# Shaping a minibinder against an SMI1/KNR4 family protein

The starting design is a helical minibinder of 74 residues that meets its target, an SMI1/KNR4 family protein, mainly through its first two helices.

Target sequence: MSTAEHLAAIDLLRSREFPAEHGRSPCGVGGPGYHIAELLTSGDFWEDDGTQWEATSVQYDAERDGLTVLLTERWGAPQIFSLASAFERAQGDVYDDGGEAGDDGEAGAAEEIPEPWGSLSSSVPDLHLWRVDGRWIALGVSQWDKELPFQLLAVVTEIDPP

Starting design: RRPRSREEWVDFFVERFEKVGKRFPGNAPIYADMFLSPAEWLVRHLDDGSEDAEELLERLKERFEEVAERLEQQ

Modelled complex:
Amino acid sequence: MSTAEHLAAIDLLRSREFPAEHGRSPCGVGGPGYHIAELLTSGDFWEDDGTQWEATSVQYDAERDGLTVLLTERWGAPQIFSLASAFERAQGDVYDDGGEAGDDGEAGAAEEIPEPWGSLSSSVPDLHLWRVDGRWIALGVSQWDKELPFQLLAVVTEIDPP
Amino acid sequence: RRPRSREEWVDFFVERFEKVGKRFPGNAPIYADMFLSPAEWLVRHLDDGSEDAEELLERLKERFEEVAERLEQQ
Repeated sequence: MSTAEHLAAIDLLRSREFPAEHGRSPCGVGGPGYHIAELLTSGDFWEDDGTQWEATSVQYDAERDGLTVLLTERWGAPQIFSLASAFERAQGDVYDDGGEAGDDGEAGAAEEIPEPWGSLSSSVPDLHLWRVDGRWIALGVSQWDKELPFQLLAVVTEIDPP
Repeated sequence: RRPRSREEWVDFFVERFEKVGKRFPGNAPIYADMFLSPAEWLVRHLDDGSEDAEELLERLKERFEEVAERLEQQ
């Protein structure tokens, strides 16, 4: 799929109503207040010595960056948003220094990361993020496990990132 | 090691899903749908003689739902 086709897919995603319930869609996943499009999917890395993984990682970062260059012309420079901080808060170990305040450290607990950001944090290390027309738009490269494919993702959501 | 049987593929994906779902137990149903995407892609591109990808995917969905329900109740 070309960069122009990716841009068209993002524009289409921006025009769609959000689903009432969480579920799969023809282009990816969606739910109340969010859409996630799976723009590109790589092969797997089961019998890879690391060479194909590295080449594919570089390719997917370049695909994301190429889209970002074009979207910067439309929307300005993105924020580079790290999901790693959100992931660390989701681990919920705030009371580990011996304080008695912790019922369960609810303020730092995993349940405080709203979807789709909680789920994205499990596969996407960082995002290129824009605020456009009252919604968030993001690009990221996902991989759920080292043997599994990379995917290039586009996210459209009205839900504030953590 | 790459799974070599239908049962091994189901176990592989379920194990990976449960590992992720334990991080955010309240979000497990959403994780199930998001994680299913790479699983479906890989299952549809298997070159192991399996012709019944839809049956395998249905088993995965059933197992993911069972795991998600268990995680939500913790």

Binder helix 1 lies against the target's Trp46, Trp144 and Leu148. Helix 2 runs from the target's Glu115 and Ser119 across strand residues Ile36, Glu38 and Gln151. The structures and binding effects described here all come from computation, and none is measured. Each round edits the working design, the best binder so far, and is compared with it.

## Contacts around the target's serine-bearing helix

Q: What happens when round 1 combines R2I, R16K, F24I and I30A?

A: The variant is a poorer predicted binder, with no reliable pose. Binder Phe24 and Ile30, which cover target Phe87 and His22 respectively, both shrink, while the arginines facing target Trp46 and Asp145 are replaced. Lost packing may matter, but no edit can be singled out.

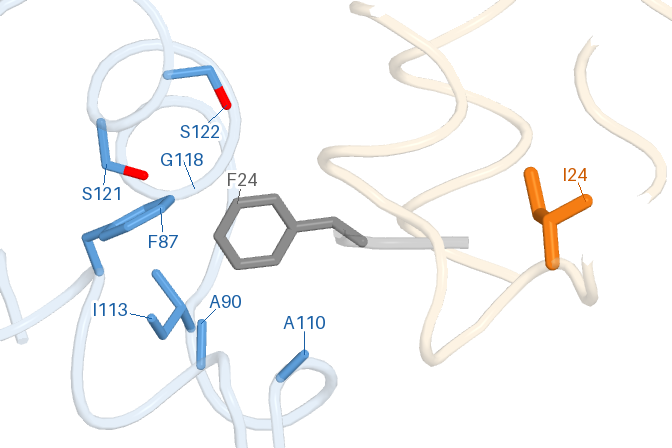
F24I, laid onto the earlier pose near target Phe87 and Ile113, with the old side chain gray, the new one orange and target residues blue. Dashes in these pictures mark polar contacts in a single prediction; the text follows the consensus of the predictions, so the two can differ.

Q: How do R16N, Y31F and E40R fare in round 2?

A: They underperform in silico, and the model cannot place the binder with confidence. The edits remove groups that bond to the target: a positive charge at Asp145, a hydroxyl at Gly118 and Ser122, and a negative charge at Arg24. Which loss matters is unresolved.

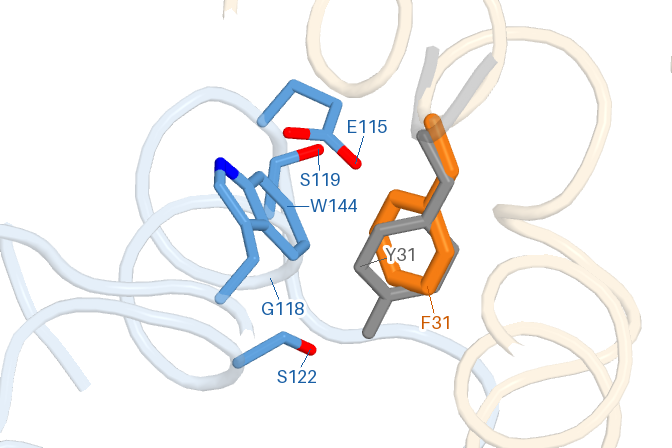
Y31F beside target Gly118, Ser119 and Ser122.

Q: Round 3 brings M34R and L46R. What follows?

A: A better predicted binder, which becomes the working design. Binder Met34 only packs, against target Ile36 and Ser119. Arg34 lies along target Val29, Ser119 and Trp144, and hydrogen-bonds to Ser123, Ser142 and the Ser119 backbone. An arginine tip plausibly suits this oxygen-rich site. Binder position 46 makes no lasting contact, though its contribution cannot be excluded.

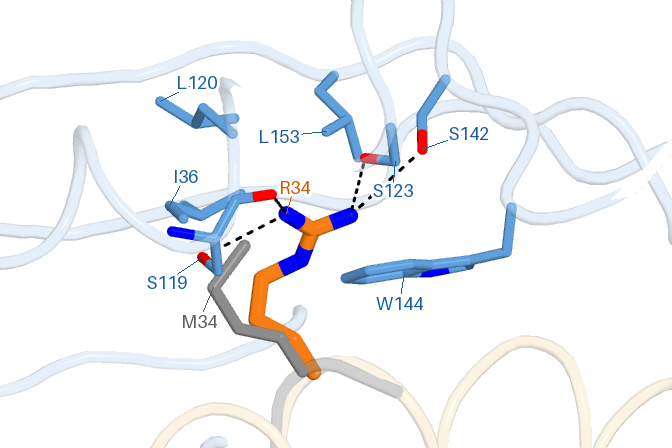
M34R among target Ser119, Ser123, Ser142 and Trp144.

Q: What does I30V do alone in round 4?

A: It outperforms in silico and is kept. Like isoleucine, valine touches target His22 and Glu115. Nearby, binder Arg23 gains target Gln91, and binder Phe24 trades target Phe87 for Ala90. The shorter side chain may let this region settle differently.

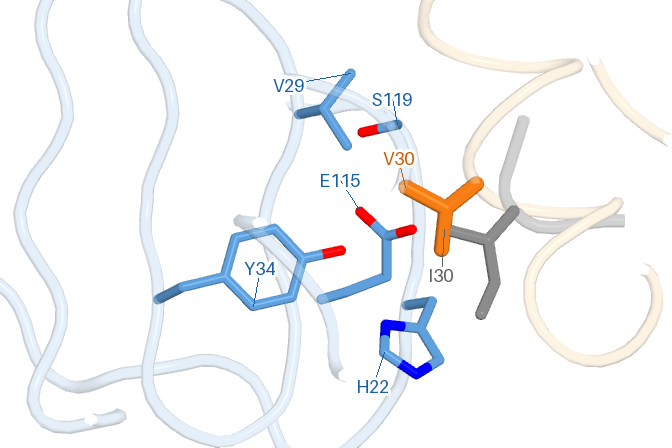
I30V next to target His22 and Glu115.

## The target's strands and flanking loops

Q: And S37N, in round 5?

A: The design becomes a far poorer predicted binder. Binder Ser37, in helix 2, hydrogen-bonds to target Glu38 and Gln151, whereas asparagine bonds to Glu38 and Arg24. The larger amide may fit less comfortably against the strands.

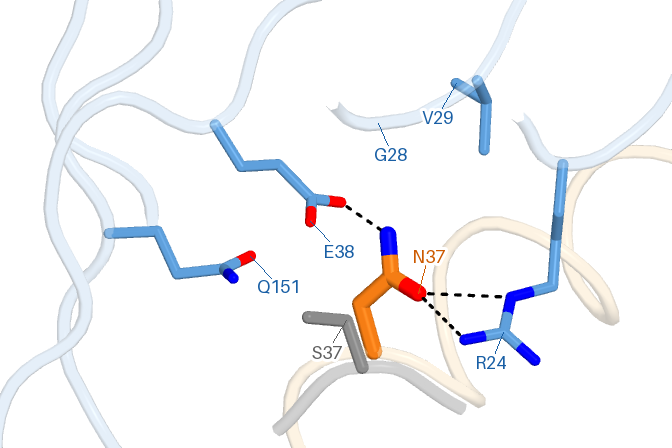
S37N near target Arg24, Glu38 and Gln151.

Q: What if S5E and F24M accompany S37N in round 6?

A: Predicted binding is about level, and the working design stays. Binder Glu5 makes no steady contact, and Met24 keeps target Ala90 and Gly118 but loses Ile113. Binder Asn37 adds a bond to the target's Gly28 backbone. Something apparently offsets the asparagine's cost, but the contacts do not establish what.

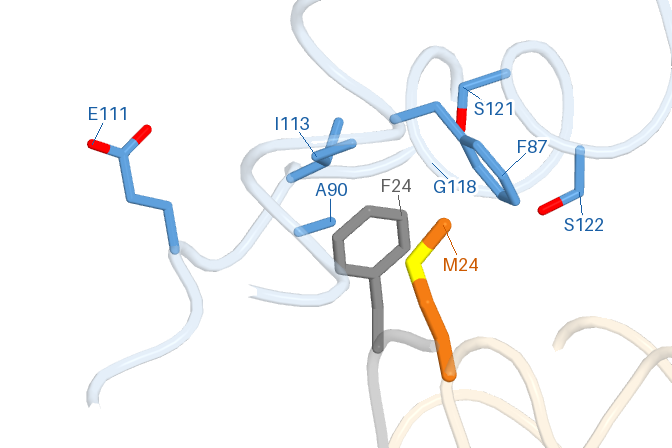
F24M beside target Ala90, Ile113 and Gly118.

Q: Where do V20I, G26R and D33L lead in round 7?

A: To a poorer predicted binder. Binder Ile20 keeps the contact with target Trp144, and Arg26 adds a salt bridge to target Glu112. Leu33 retains the aspartate's contacts with target Gly23, Arg24 and Val29, adding His22. However, binder Phe24 shifts off target Ile113 and Gly118, which may offset these gains.

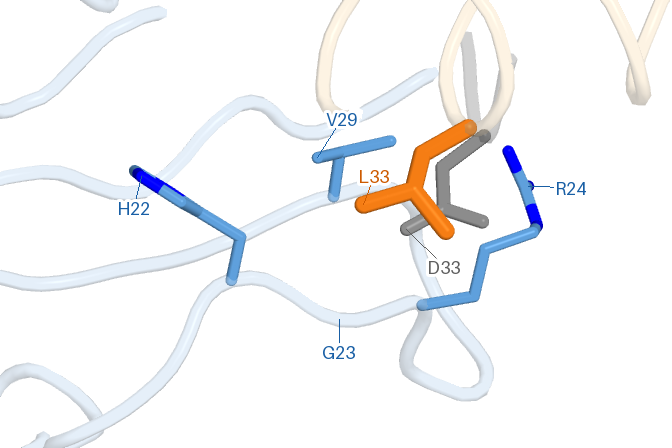
D33L against target His22, Gly23, Arg24 and Val29.

Q: How does R23K pair with S37N in round 8?

A: The pair underperforms in silico. At the end of binder helix 1, lysine keeps target Phe87 but loses Gln91. Binder Asn37 again bonds to target Arg24 in place of Gln151, and binder Tyr31 loses target Ser122. Either edit could contribute.

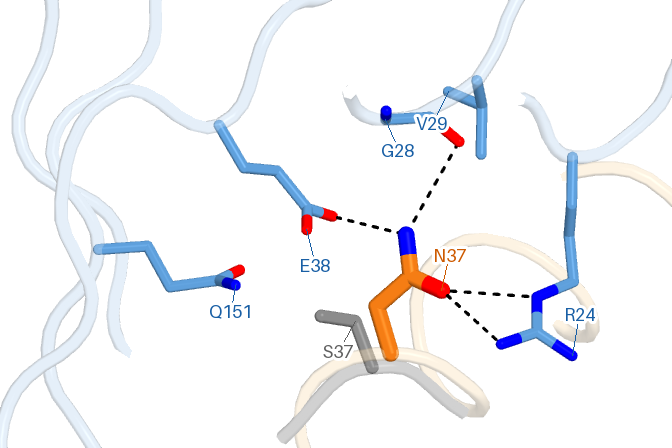
S37N with target Arg24, Gly28 and Glu38.

Q: Round 9 tries D33L, S37N and W41K. What is the result?

A: This variant is a poorer predicted binder. Binder Leu33 adds target His22 as before, and Asn37 now bonds to target Thr41 and Gln151. Binder Trp41 covers target Thr41 through Gly43 and Pro149. Lysine reaches only Thr41 and Ser42, and its bond to the Thr41 backbone may not replace the broad ring.

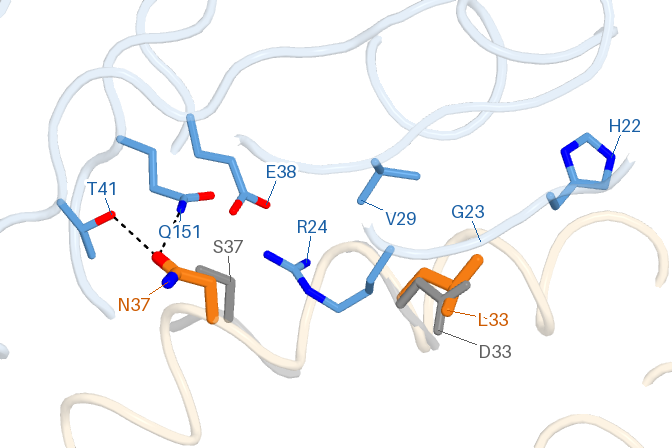
D33L and S37N with target Arg24, Val29, Glu38 and Gln151.

Q: What about just G26R and D33L, in round 10?

A: They underperform in silico, so V20I is not needed for a setback like round 7's. Binder Arg26 touches target Glu112 without a salt bridge, and Leu33 again reaches target His22. Binder Arg23 loses target Phe87 and Gln91, perhaps disturbed by a second arginine nearby.

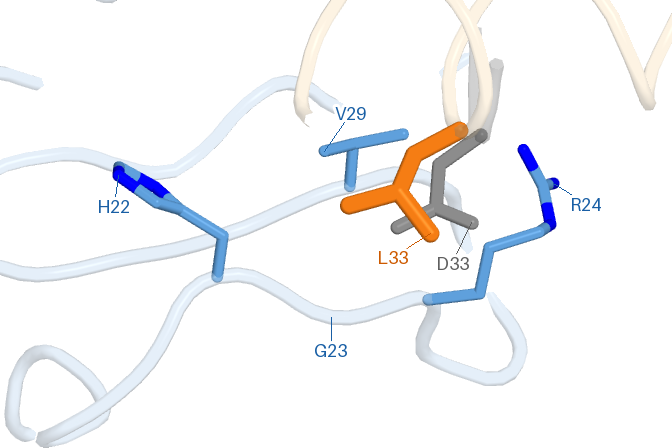
D33L beside target His22, Arg24 and Val29.

Q: How does D33L fare with F13T and Y31I in round 11?

A: The three give a better predicted binder and are carried forward. Binder Phe13 only grazes target Leu148, so threonine sacrifices little. Ile31 gives up the tyrosine's hydrogen bonds to target Gly118 and Ser122 but still packs against Ser119 and Trp144, and Leu33 adds target His22. Compact nonpolar packing may suit this stretch, though no edit earns individual credit.

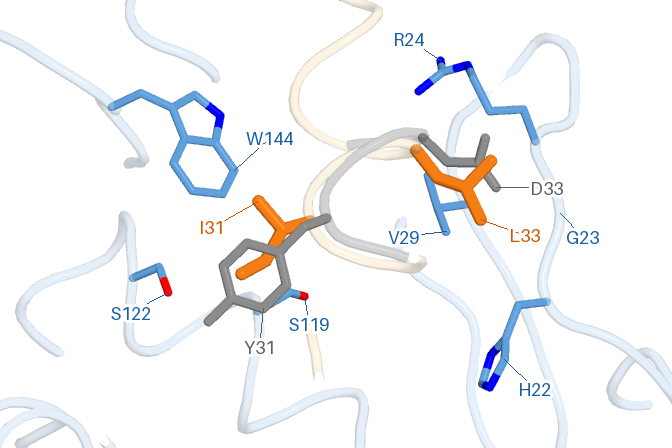
Y31I and D33L with target His22, Val29, Ser119 and Trp144.

## Helix 1 and the rim of the interface

Q: What comes of R23L and L36K in round 12?

A: The variant underperforms in silico by a wide margin. Binder Arg23 hydrogen-bonds to target Gln91 and binder Leu36 rests on target Arg24, but neither replacement holds a contact. Leucine cannot make that bond, and lysine may be repelled by the target arginine.

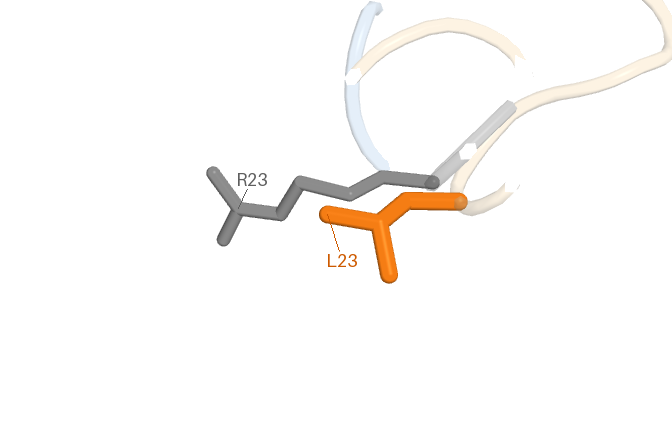
R23L, with the old binder laid onto the new pose and no target residue close enough to draw.

Q: Round 13 combines W9L, R16K, H45Q and E55A. How does it go?

A: It outperforms in silico and becomes the working design. Binder Leu9 still meets target Trp46. Lys16 keeps the arginine's salt bridges to target Asp145 and Glu147, and also packs against both, plus Trp46 and Leu148. Binder positions 45 and 55 stay clear of the target. Lysine plausibly suits this acidic loop, but it also appears in round 1, so context matters.

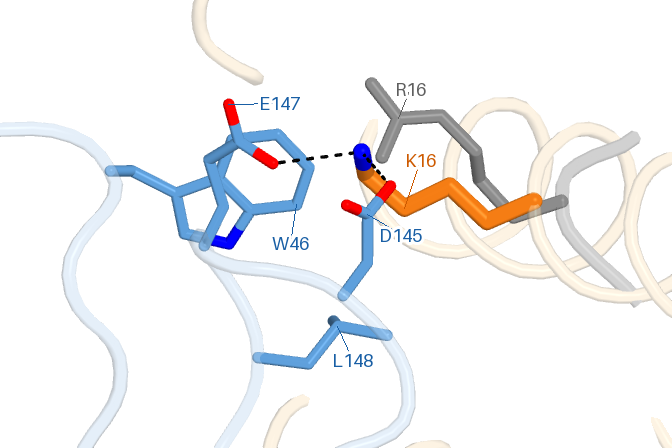
R16K among target Trp46, Asp145, Glu147 and Leu148.

Q: What does S5E do by itself in round 14?

A: It makes a poorer predicted binder. Neither side chain, in the loop before helix 1, steadily touches the target. Binder Lys16 loses packing with target Trp46, Glu147 and Leu148, suggesting an indirect effect.

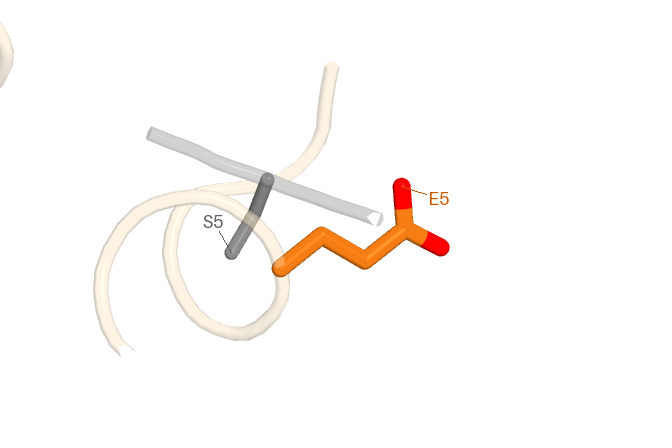
S5E, with no target residue close enough to draw.

Q: And S5E with S37N and L42V, in round 15?

A: The combination underperforms in silico. Binder Glu5 remains out of contact, and Val42 keeps the leucine's partners, target Asp44 and Pro149. Binder Asn37 bonds to target Thr41 and Gln151 but only packs on Glu38. Holding Gln151 is evidently not enough, and serine's ability to bond to both Glu38 and Gln151 may matter.

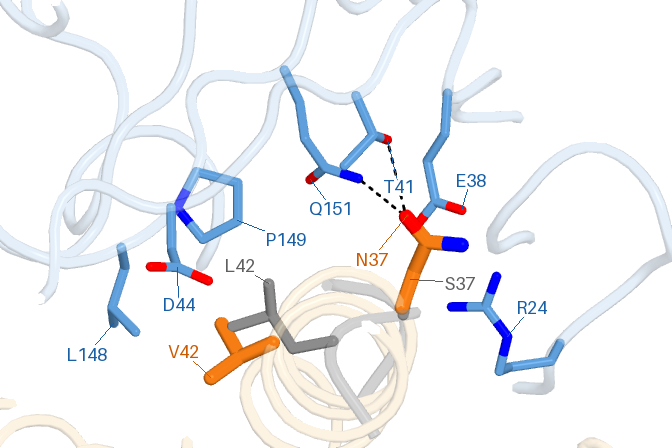
S37N and L42V near target Glu38, Asp44, Pro149 and Gln151.

Q: How do V20I and P38L compare in round 16?

A: They yield a poorer predicted binder. Binder Ile20 stays on target Trp144, and Leu38 adds Trp144 to the proline's partners, Pro149 and Gln151. Yet binder Ser37 loses its bond to target Gln151, and binder Leu33 its backbone bond to target Arg24. Extra bulk may displace helix 2.

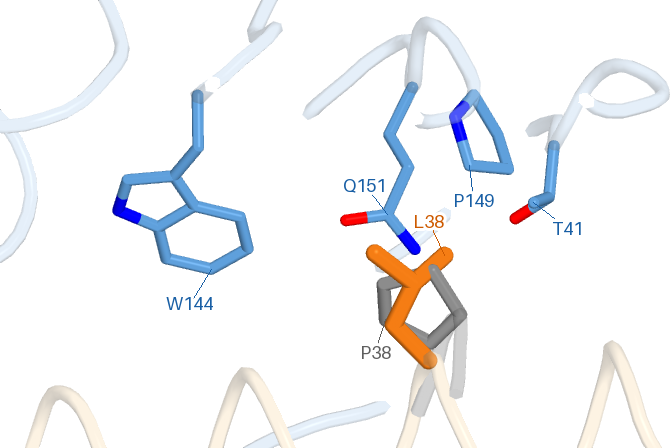
P38L beside target Trp144, Pro149 and Gln151.

Q: What follows from E8K and R23K in round 17?

A: The design underperforms in silico. Binder position 8 has no steady contact either way. Lys23 leaves target Phe87 and Gln91 and only brushes Tyr95, while binder Lys16 loses target Glu147. Positive charge alone seems not to replace arginine at position 23.

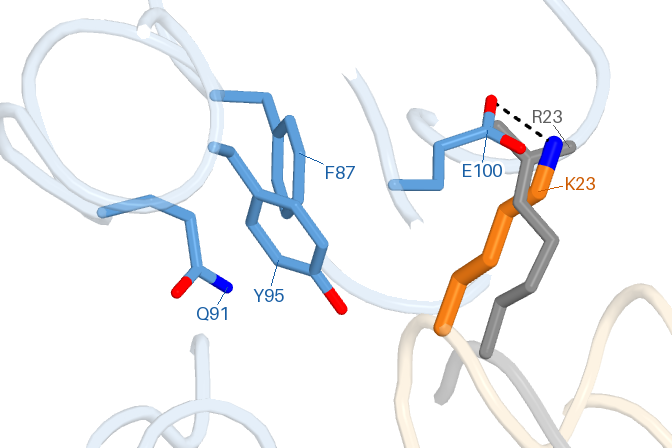
R23K near target Phe87, Gln91 and Tyr95.

Q: What is the effect of D11N in round 18?

A: The variant is a poorer predicted binder. This helix 1 position has no lasting target contact with either side chain. Binder Arg23 loses target Phe87 and binder Pro38 loses target Gln151, but the contacts do not explain why.

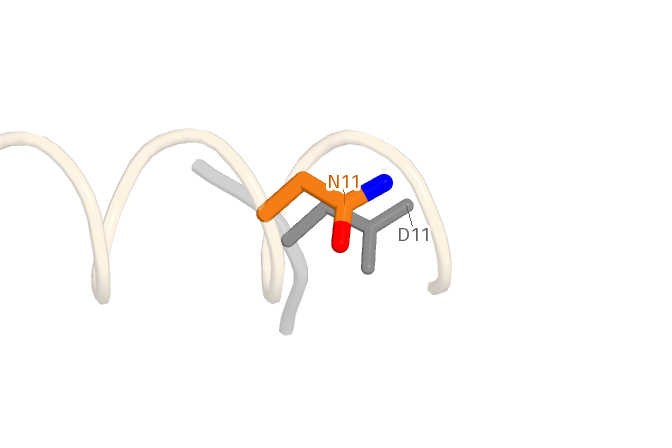
D11N, with no target residue close enough to draw.

## The whole interface

The best design comes from round 13 and carries W9L, F13T, R16K, I30V, Y31I, D33L, M34R, H45Q, L46R and E55A. It is a far better predicted binder than the start, with a confidently modelled interface.

Final design: RRPRSREELVDFTVEKFEKVGKRFPGNAPVIALRFLSPAEWLVRQRDDGSEDAEALLERLKERFEEVAERLEQQ

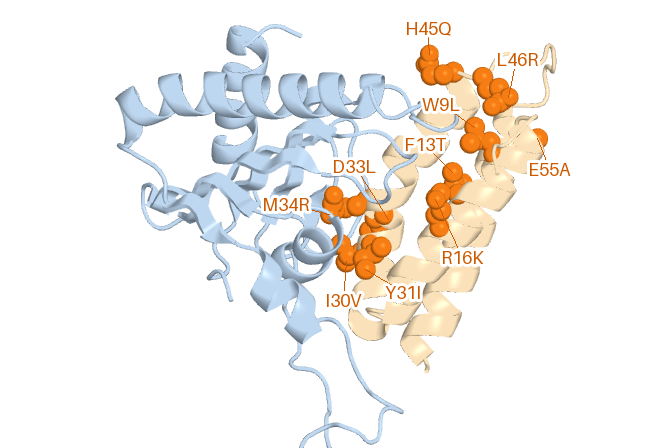
The final complex, with the target pale blue, the binder pale orange and side chains that differ from the start as orange spheres.

The predictions favor a helix 2 that mixes packing with well-placed hydrogen bonds. Binder Arg34 reaches the target's serines, and the small Ser37 links target Glu38 and Gln151. Nonpolar Val30, Ile31, Leu33 and Phe35 on the binder cover target His22, Val29, Ser119 and Trp144, while binder Pro38 and Trp41 meet target Pro149 and the stretch from Thr41 to Gly43.

Along helix 1 and the following loop, they favor lysine at binder position 16 facing target Asp145 and Glu147, arginine at 23 reaching target Gln91, and phenylalanine at 24 against target Phe87 and Ala90. Many of these preferences rest on combined edits.

Tested singly, S37N, S5E and D11N all lower predicted binding, so even positions off the interface call for care. Less certainly, the predictions argue against replacing binder Arg23, Pro38 or Trp41, and against placing arginine at 26 or lysine at 36.